A tyrosine, with its broad ring and polar tip, marks one side of a largely hydrophobic binding site on the ParB/Sulfiredoxin domain-containing protein of Deminuibacter soli. This target is paired here with a 71-residue helical minibinder. Nothing has been tested at the bench: the structures and all effects on binding are computed.

Target sequence: MHITKLLDAGVALTPSQAKLCIPIINRLYIKMANGIKFASITVDGDVISNGHHRYIASLLAEYEIGKVPGVVSKNVVIGWESVVFEEEEWEEPDQIHEFNVQDAAESGISLEIIMGLLK

Starting binder: SETERELAEIRRLARRAKRLIRQGADEEARAVAEEAFRRYEELAARVGGSPKSIIRLKFQLVMLELLLFNR

Modelled complex:
Amino acid sequence: MHITKLLDAGVALTPSQAKLCIPIINRLYIKMANGIKFASITVDGDVISNGHHRYIASLLAEYEIGKVPGVVSKNVVIGWESVVFEEEEWEEPDQIHEFNVQDAAESGISLEIIMGLLK
Amino acid sequence: SETERELAEIRRLARRAKRLIRQGADEEARAVAEEAFRRYEELAARVGGSPKSIIRLKFQLVMLELLLFNR
């Protein structure tokens, strides 16, 4: 029940970003499910200030993402019901490649394996 | 095999749901996606969640669920 986890307001953090990129979430989800580690997200109280994609991917992958203090630049907190998950890719191929290279270097998993997971 | 045939059926439902979303038929798309998830859960319960083809199908269906999240 993945949607149910996102709607569980009792323990869920709240977003400060109205749009999220499905392709980015997908890549993070696959990486988390395959042992790649990611830096903590930042939170201002219960509001995510940075790391929305990592947060959603972590819930989907049942990955325990770290959380450290941050600052939300807006005064308005939005609900998950107001967030649009976009199908269109936000990242350029070169950016995606550089993230994969970084992940390979940090995890010890070969770049070839990481690229194969994402295909 | 029967497992491969069922995988193909579930993939077809997922593609159909995406087409319905692009056509603006959100309620029908949601119903088709729910059927795909139901069949996925039954298949995974029967054959296990570990085979690569089952894992890849799970990823596809999760992304479809996000696409439908608040449509």

The binder lays its third helix across the site, contacting the tyrosine, Tyr29, and a patch around the target's Ile22 and Phe85. Each mutant is built on and compared with the parent, the best design up to that point. Mutations are always in the binder, while three-letter names denote target residues unless assigned to the binder.

## Mutant 1: positions 63, 66, 67 and 69

Methionine 63 to tyrosine, leucine 66 to isoleucine, leucine 67 to tyrosine and phenylalanine 69 to asparagine alter residues that cover Ile22, Tyr29, Phe85 and their neighbours. Predicted binding is greatly reduced. No reliable pose emerges, and the loss cannot be traced to any one mutation.

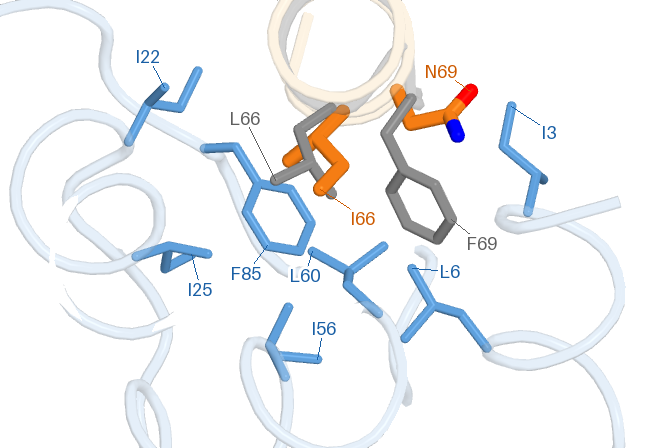
Leucine 66 to isoleucine and phenylalanine 69 to asparagine, laid onto the parent's pose near Ile22 and Phe85, with old side chains gray, new ones orange and target residues blue. In every panel, a dashed line is a polar contact in that particular model; the text counts only contacts that most of the models share.

## Mutant 2: position 63

Methionine 63 to valine replaces a side chain resting against Ile22, Asn26 and Tyr29. The mutant comes out far behind in the prediction, with no dependable placement. Valine is short, branched and less suited to a helix, so it probably cannot reach the surface that methionine covers.

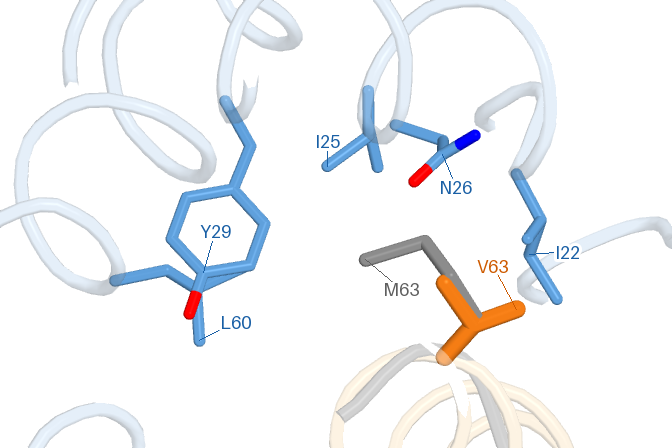
Methionine 63 to valine, laid onto the parent's pose beside Ile22, Asn26 and Tyr29.

## Mutant 3: positions 37, 59, 63 and 66

Phenylalanine 37 to leucine, at a position without lasting target contact, accompanies phenylalanine 59 to leucine, methionine 63 to tyrosine and leucine 66 to valine, which lie along the surface from Ala33 to Phe85. The set is predicted to destabilize the complex, leaving the pose uncertain. Shrinking some side chains while enlarging another may spoil the fit.

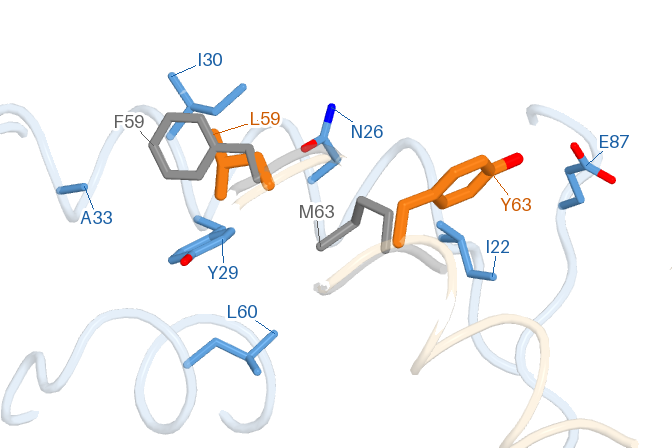
Phenylalanine 59 to leucine and methionine 63 to tyrosine, laid onto the parent's pose near Ile22, Tyr29 and Ala33.

## Mutant 4: positions 41 and 56

Glutamate 41 to aspartate is paired with arginine 56 to methionine. The glutamate has no regular partner, while the arginine hydrogen-bonds to the backbone of Lys119, the last target residue. Predicted binding is reduced, and the binder is not reliably placed. Methionine's side chain cannot donate that bond, a plausible though unisolated cause.

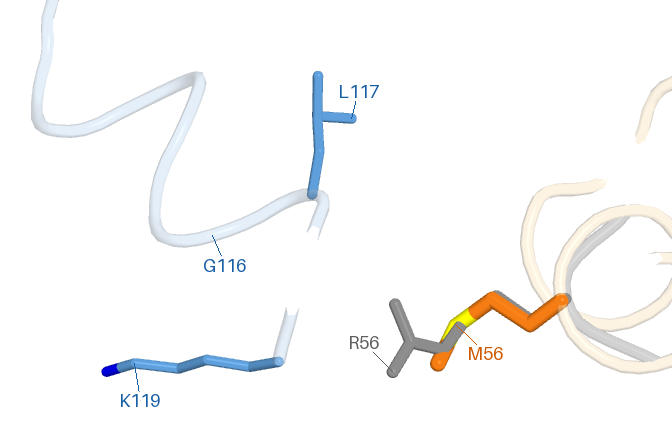
Arginine 56 to methionine, laid onto the parent's pose beside Gly116, Leu117 and Lys119.

## Mutant 5: positions 59 and 70

Phenylalanine 59 to tryptophan enlarges the ring lying on Tyr29, Ile30 and Ala33, and asparagine 70 to valine replaces an amide bonded to the backbone of Glu81 and Val83. The pair is predicted to destabilize the complex severely. Without a trustworthy pose, crowding by the ring and loss of hydrogen bonding both remain possible.

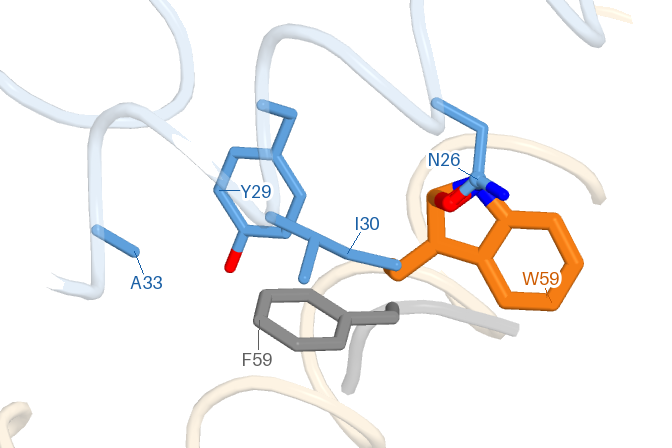
Phenylalanine 59 to tryptophan, with Asn26, Tyr29, Ile30 and Ala33.

## Mutant 6: positions 63 and 69

Methionine 63 to threonine alters the contact with Ile22, Asn26 and Tyr29, and phenylalanine 69 to arginine that with Leu7, Trp80 and Phe85. This mutant comes out behind in the prediction and has no settled pose. Threonine is shaped like the valine of mutant 2 and may share its shortcoming, leaving arginine's effect unknown.

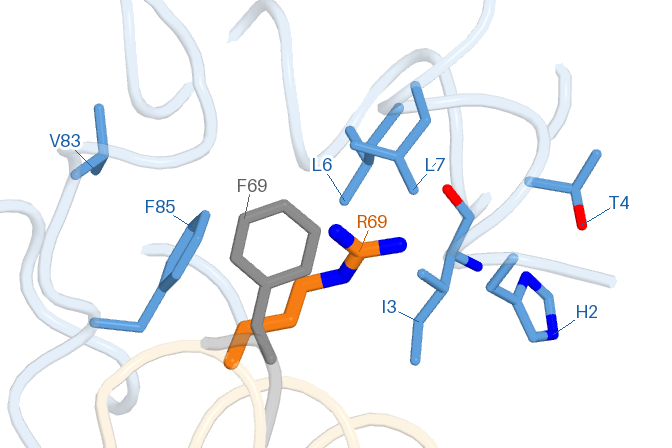
Phenylalanine 69 to arginine, laid onto the parent's pose near Thr4, Leu7 and Phe85.

## Mutant 7: position 65

Glutamate 65 to leucine puts a hydrocarbon in place of an acid that leans on Ile3. Predicted binding is reduced, with no credible pose. Although Ile3 is hydrophobic, the start of the target chain also offers backbone amides, which may favor a polar neighbour.

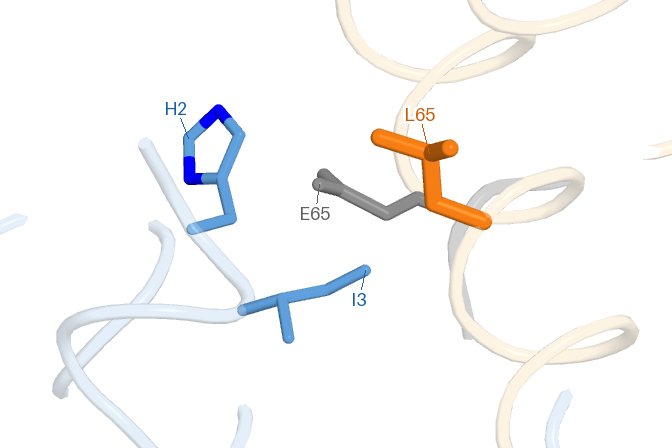
Glutamate 65 to leucine, laid onto the parent's pose next to His2 and Ile3.

## Mutant 8: positions 56, 58, 63 and 66

Arginine 56 to histidine, lysine 58 to arginine, methionine 63 to phenylalanine and leucine 66 to asparagine affect the bond to Lys119, a glancing contact with Tyr29 and the packing around Ile22. The mutant falls far behind in the prediction, its placement unresolved. An amide in the hydrophobic patch is one suspect among several.

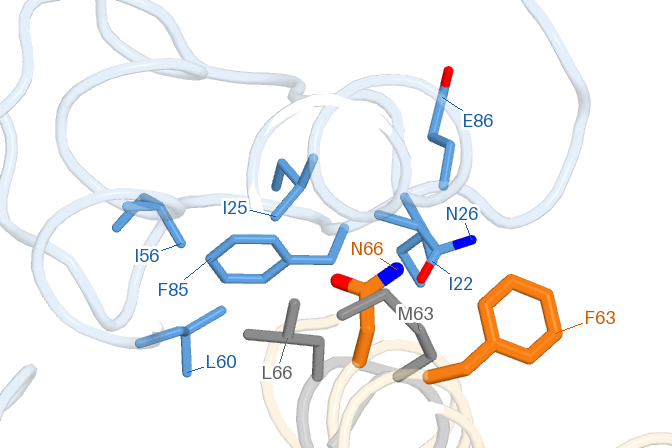
Leucine 66 to asparagine and methionine 63 to phenylalanine, laid onto the parent's pose near Ile22, Ile25 and Phe85.

## Mutant 9: position 37

Phenylalanine 37 to tryptophan enlarges a ring on the second helix that has no persistent target contact. Predicted binding is improved, and this mutant becomes the parent. Tryptophan makes no lasting contact either, so the interface does not explain the gain; better packing within the binder is one possibility.

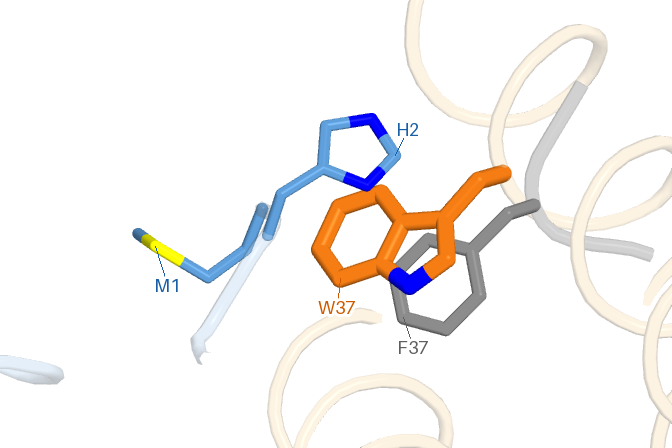
Phenylalanine 37 to tryptophan, with Met1 and His2.

## Mutant 10: positions 41 and 67

Glutamate 41 to tyrosine, at a position with no regular target partner, is combined with leucine 67 to methionine, which replaces a contact with Ile22 and Glu87. A large drop in predicted binding follows, and the pose is indeterminate. Flexible methionine may fit less snugly, but the tyrosine could equally be responsible.

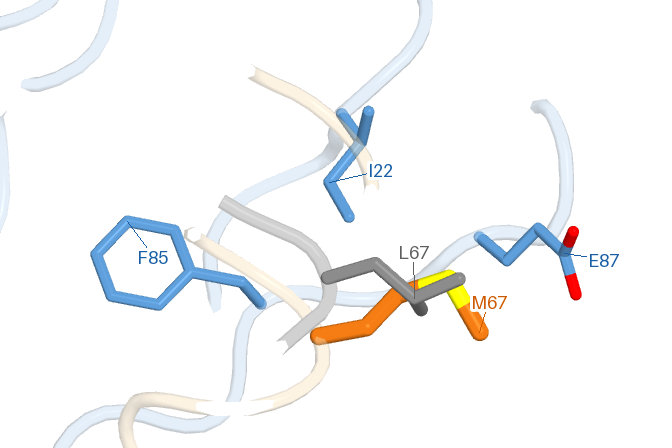
Leucine 67 to methionine, with Ile22, Phe85 and Glu87.

## Mutant 11: positions 37, 41, 67 and 70

Tryptophan 37 to methionine and glutamate 41 to methionine change residues without stable target contacts. Leucine 67 to tyrosine alters the contact with Ile22 and Glu87, and asparagine 70 to isoleucine replaces a residue that now only grazes Val83 to Phe85. Together they are predicted to destabilize the complex strongly, and no pose is convincing. Losing the tryptophan and adding bulk beside Ile22 may both contribute.

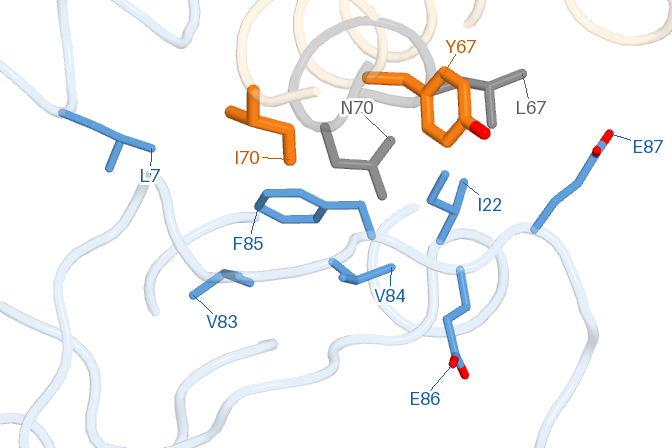
Asparagine 70 to isoleucine and leucine 67 to tyrosine, laid onto the parent's pose near Ile22, Val83 and Phe85.

## Mutant 12: positions 7, 31, 63 and 69

Leucine 7 to glutamate and alanine 31 to arginine lie outside the interface. Methionine 63 to glutamate and phenylalanine 69 to arginine put charges where the parent touches Ile22, Tyr29, Trp80 and Phe85. Predicted binding is essentially unchanged, and the parent is kept.

The binder, however, sits differently. Its Glu63 bonds to the backbone of Ile3 and touches Leu60, while its Arg69 lies against Ile22, Pro23 and Asn26 and forms a salt bridge with Glu87. The charges seem to find partners by rearranging the complex, so the result says little about their fit in the parent's pose.

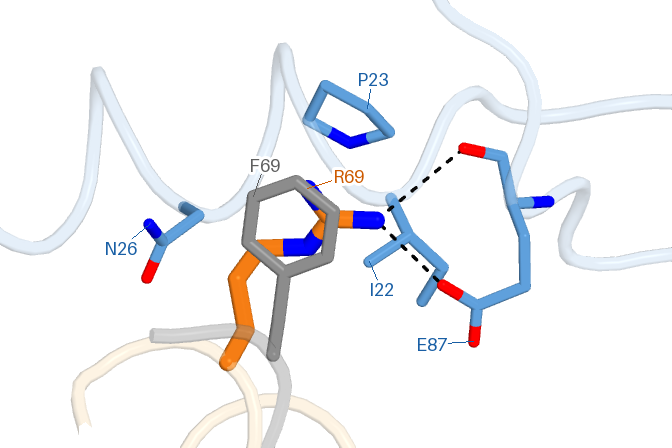
Phenylalanine 69 to arginine, with the old binder laid onto the new pose near Ile22, Pro23, Asn26 and Glu87.

## Mutant 13: position 66

Leucine 66 to asparagine, now alone, replaces a side chain nestled among Ile3, Ile22, Ile25 and Phe85. Predicted binding is sharply reduced, and no pose can be trusted. The residues are similar in size, which suggests that the cost lies in burying an amide among hydrocarbons.

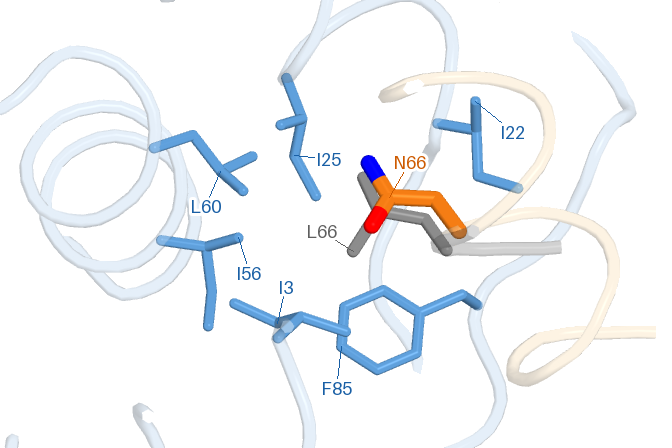
Leucine 66 to asparagine, laid onto the parent's pose among Ile3, Ile22, Ile25 and Phe85.

## Mutant 14: positions 59, 63, 66 and 70

Phenylalanine 59 to valine, methionine 63 to glutamine, leucine 66 to serine and asparagine 70 to serine span the contacts from Tyr29 to Phe85. The prediction puts this mutant far behind, without a clear placement. Smaller or more polar side chains probably leave too little hydrophobic surface facing the target.

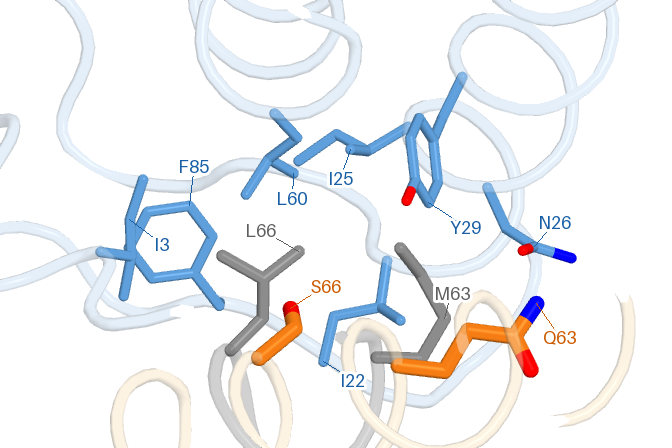
Leucine 66 to serine and methionine 63 to glutamine, laid onto the parent's pose near Ile22, Tyr29 and Phe85.

## Mutant 15: positions 18 and 56

Lysine 18 to histidine alters a salt bridge with Glu87, and arginine 56 to phenylalanine replaces a donor to the backbone of Gly116 and Lys119. The complex is predicted to be greatly destabilized, with its pose in doubt. Both mutations remove a positive charge, so the binder may lose polar anchors on opposite sides of the site.

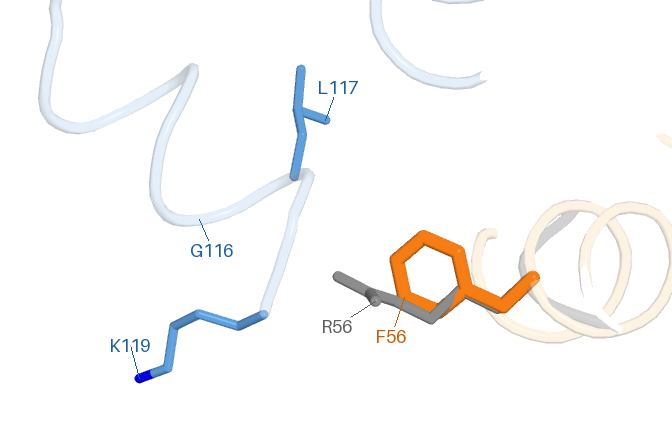
Arginine 56 to phenylalanine, laid onto the parent's pose beside Gly116, Leu117 and Lys119.

## Mutant 16: positions 59 and 70

Phenylalanine 59 to lysine and asparagine 70 to glutamate introduce charges where the parent covers Tyr29, Ile30 and Ala33 and brushes Val83 to Phe85. Predicted binding is reduced, and no firm pose is found. Lysine may be a poor substitute for a ring against Tyr29, though the glutamate's share is unknown.

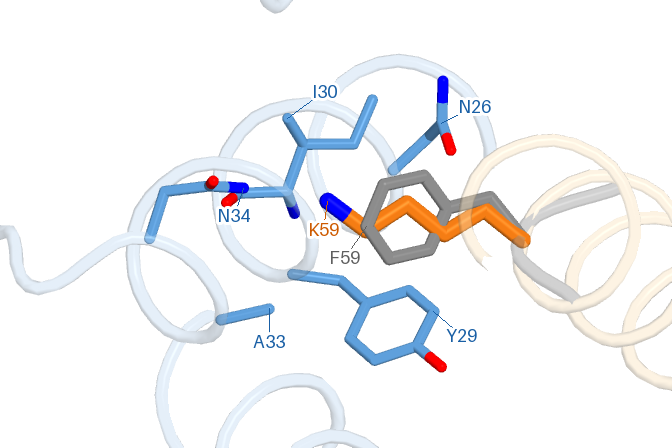
Phenylalanine 59 to lysine, laid onto the parent's pose near Tyr29, Ile30 and Ala33.

## Mutant 17: positions 52 and 69

Lysine 52 to glutamine changes a residue with no fixed partner, and phenylalanine 69 to arginine replaces the ring against Ile3, Thr4, Leu7, Trp80 and Phe85. The mutant comes out far ahead in the prediction and becomes the parent.

The binder's Gln52 hydrogen-bonds to Asn34, and its Arg69 forms a salt bridge with Asp8 while still resting on Thr4 and Trp80. The pose shifts, bringing the binder's Trp37 onto His2, its Glu41 to the backbone of Met1 and its Ile55 backbone to Tyr29. Its Phe59 leaves Ile30 and Ala33, and its Val62 leaves Tyr29.

Arginine plausibly suits this rim because its stem can pack while its tip reaches an acid. Unlike in mutants 6 and 12, it is accompanied by methionine at 63, which may matter. Neither mutation is tested alone, so they share the credit.

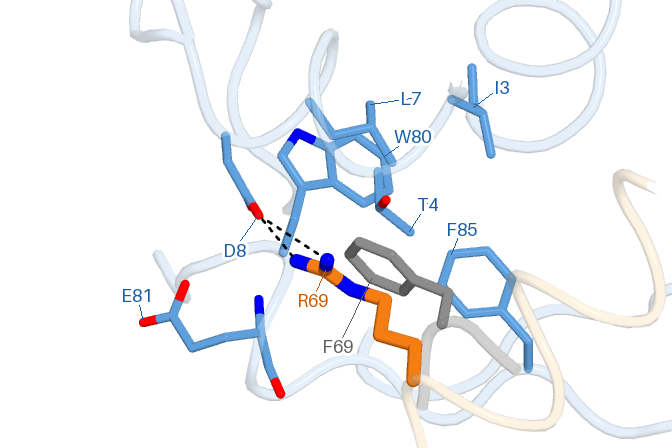
Phenylalanine 69 to arginine, with Thr4, Asp8, Trp80 and Phe85.

## Mutant 18: position 21

Isoleucine 21 to threonine changes a first-helix residue with no sustained target contact. Predicted binding is greatly reduced. Threonine makes no such contact either; the binder's Glu41 loses its bond to Met1, while its Arg69 gains contacts with Phe85 and the Trp80 backbone. These small changes hardly explain the loss, which may reflect weaker packing between the binder's helices.

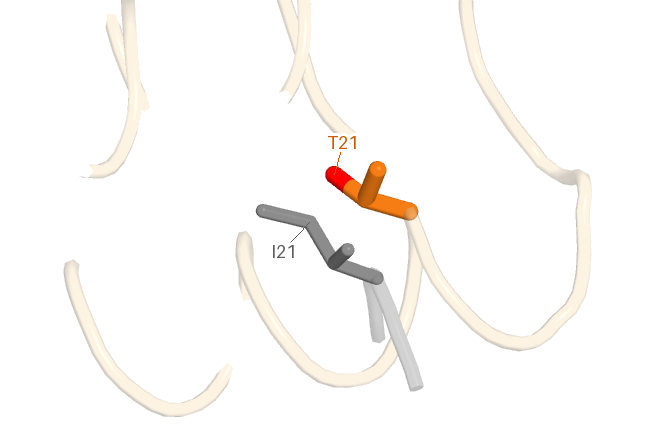
Isoleucine 21 to threonine, with no target residue close enough to be drawn.

## Mutant 19: positions 31, 41, 49 and 56

Alanine 31 to arginine and glycine 49 to lysine change residues without regular target partners. Glutamate 41 to aspartate and arginine 56 to lysine shorten side chains bonded to the backbone of Met1 and of Leu117 and Lys119, respectively. The combination is predicted to stabilize the complex and is carried forward.

The binder's Lys49 forms a salt bridge from its loop to Glu62, and its Lys56 preserves the backbone bonds. Its Asp41 only skims Met1 and His2, and its Arg31 makes no lasting contact. Elsewhere, its Arg22 pairs with Glu87 and its Arg69 touches Phe85. The bridge to Glu62 is a likely contributor, but it is not isolated.

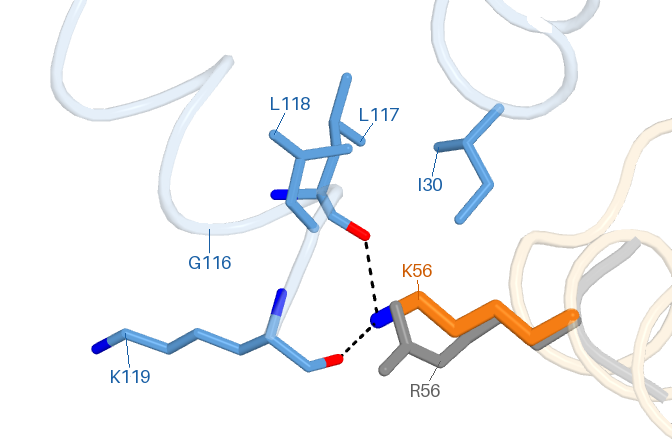
Arginine 56 to lysine, with Gly116, Leu117, Leu118 and Lys119.

## What the target wants from a binder

Mutant 19, which retains the mutations of mutants 9 and 17, is the best design overall. It stands far ahead of the start in predicted binding, and its interface is modelled with confidence.

Final binder: SETERELAEIRRLARRAKRLIRQGADEEARRVAEEAWRRYDELAARVGKSPQSIIKLKFQLVMLELLLRNR

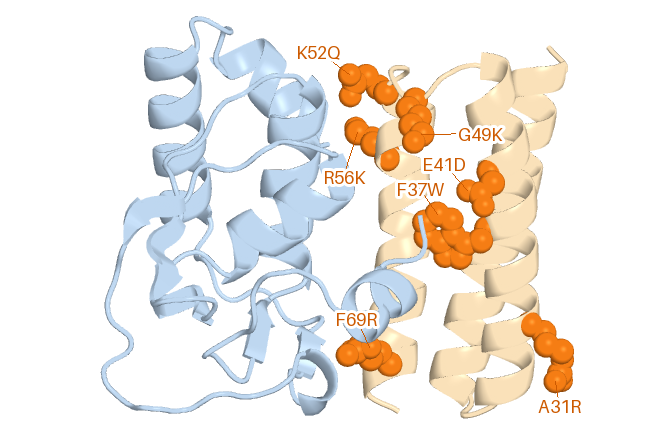
The final complex, with the target pale blue, the binder pale orange and side chains that differ from the start as orange spheres.

The predictions favor a hydrophobic centre on the binder's third helix: phenylalanine 59 against Ile25, Tyr29 and Leu60, methionine 63 and leucine 67 against Ile22, and leucine 66 among Ile3, Ile22 and Phe85. Isoleucine 55 and valine 62 extend this surface. Single mutations support the choices at 63 and 66, whereas the evidence for 59 and 67 comes from combinations.

Around that centre, they favor polar side chains matched to nearby partners. These are basic residues at binder positions 18 and 22 for Glu87, at 49 for Glu62 and at 69 for Asp8, with arginine or lysine at 56 for the target's C-terminal backbone. Glutamine 52 serves Asn34, glutamate 65 bonds to Ile3 and Thr4, and asparagine 70 to the Phe85 backbone. Tryptophan is preferred to phenylalanine at 37, where it ends up against Met1 and His2.

The predictions argue against a short, branched residue at 63, a polar one at 66, leucine at 65 and, less directly, an uncharged one at 56. They also favor keeping isoleucine 21, although it has no lasting contact with the target.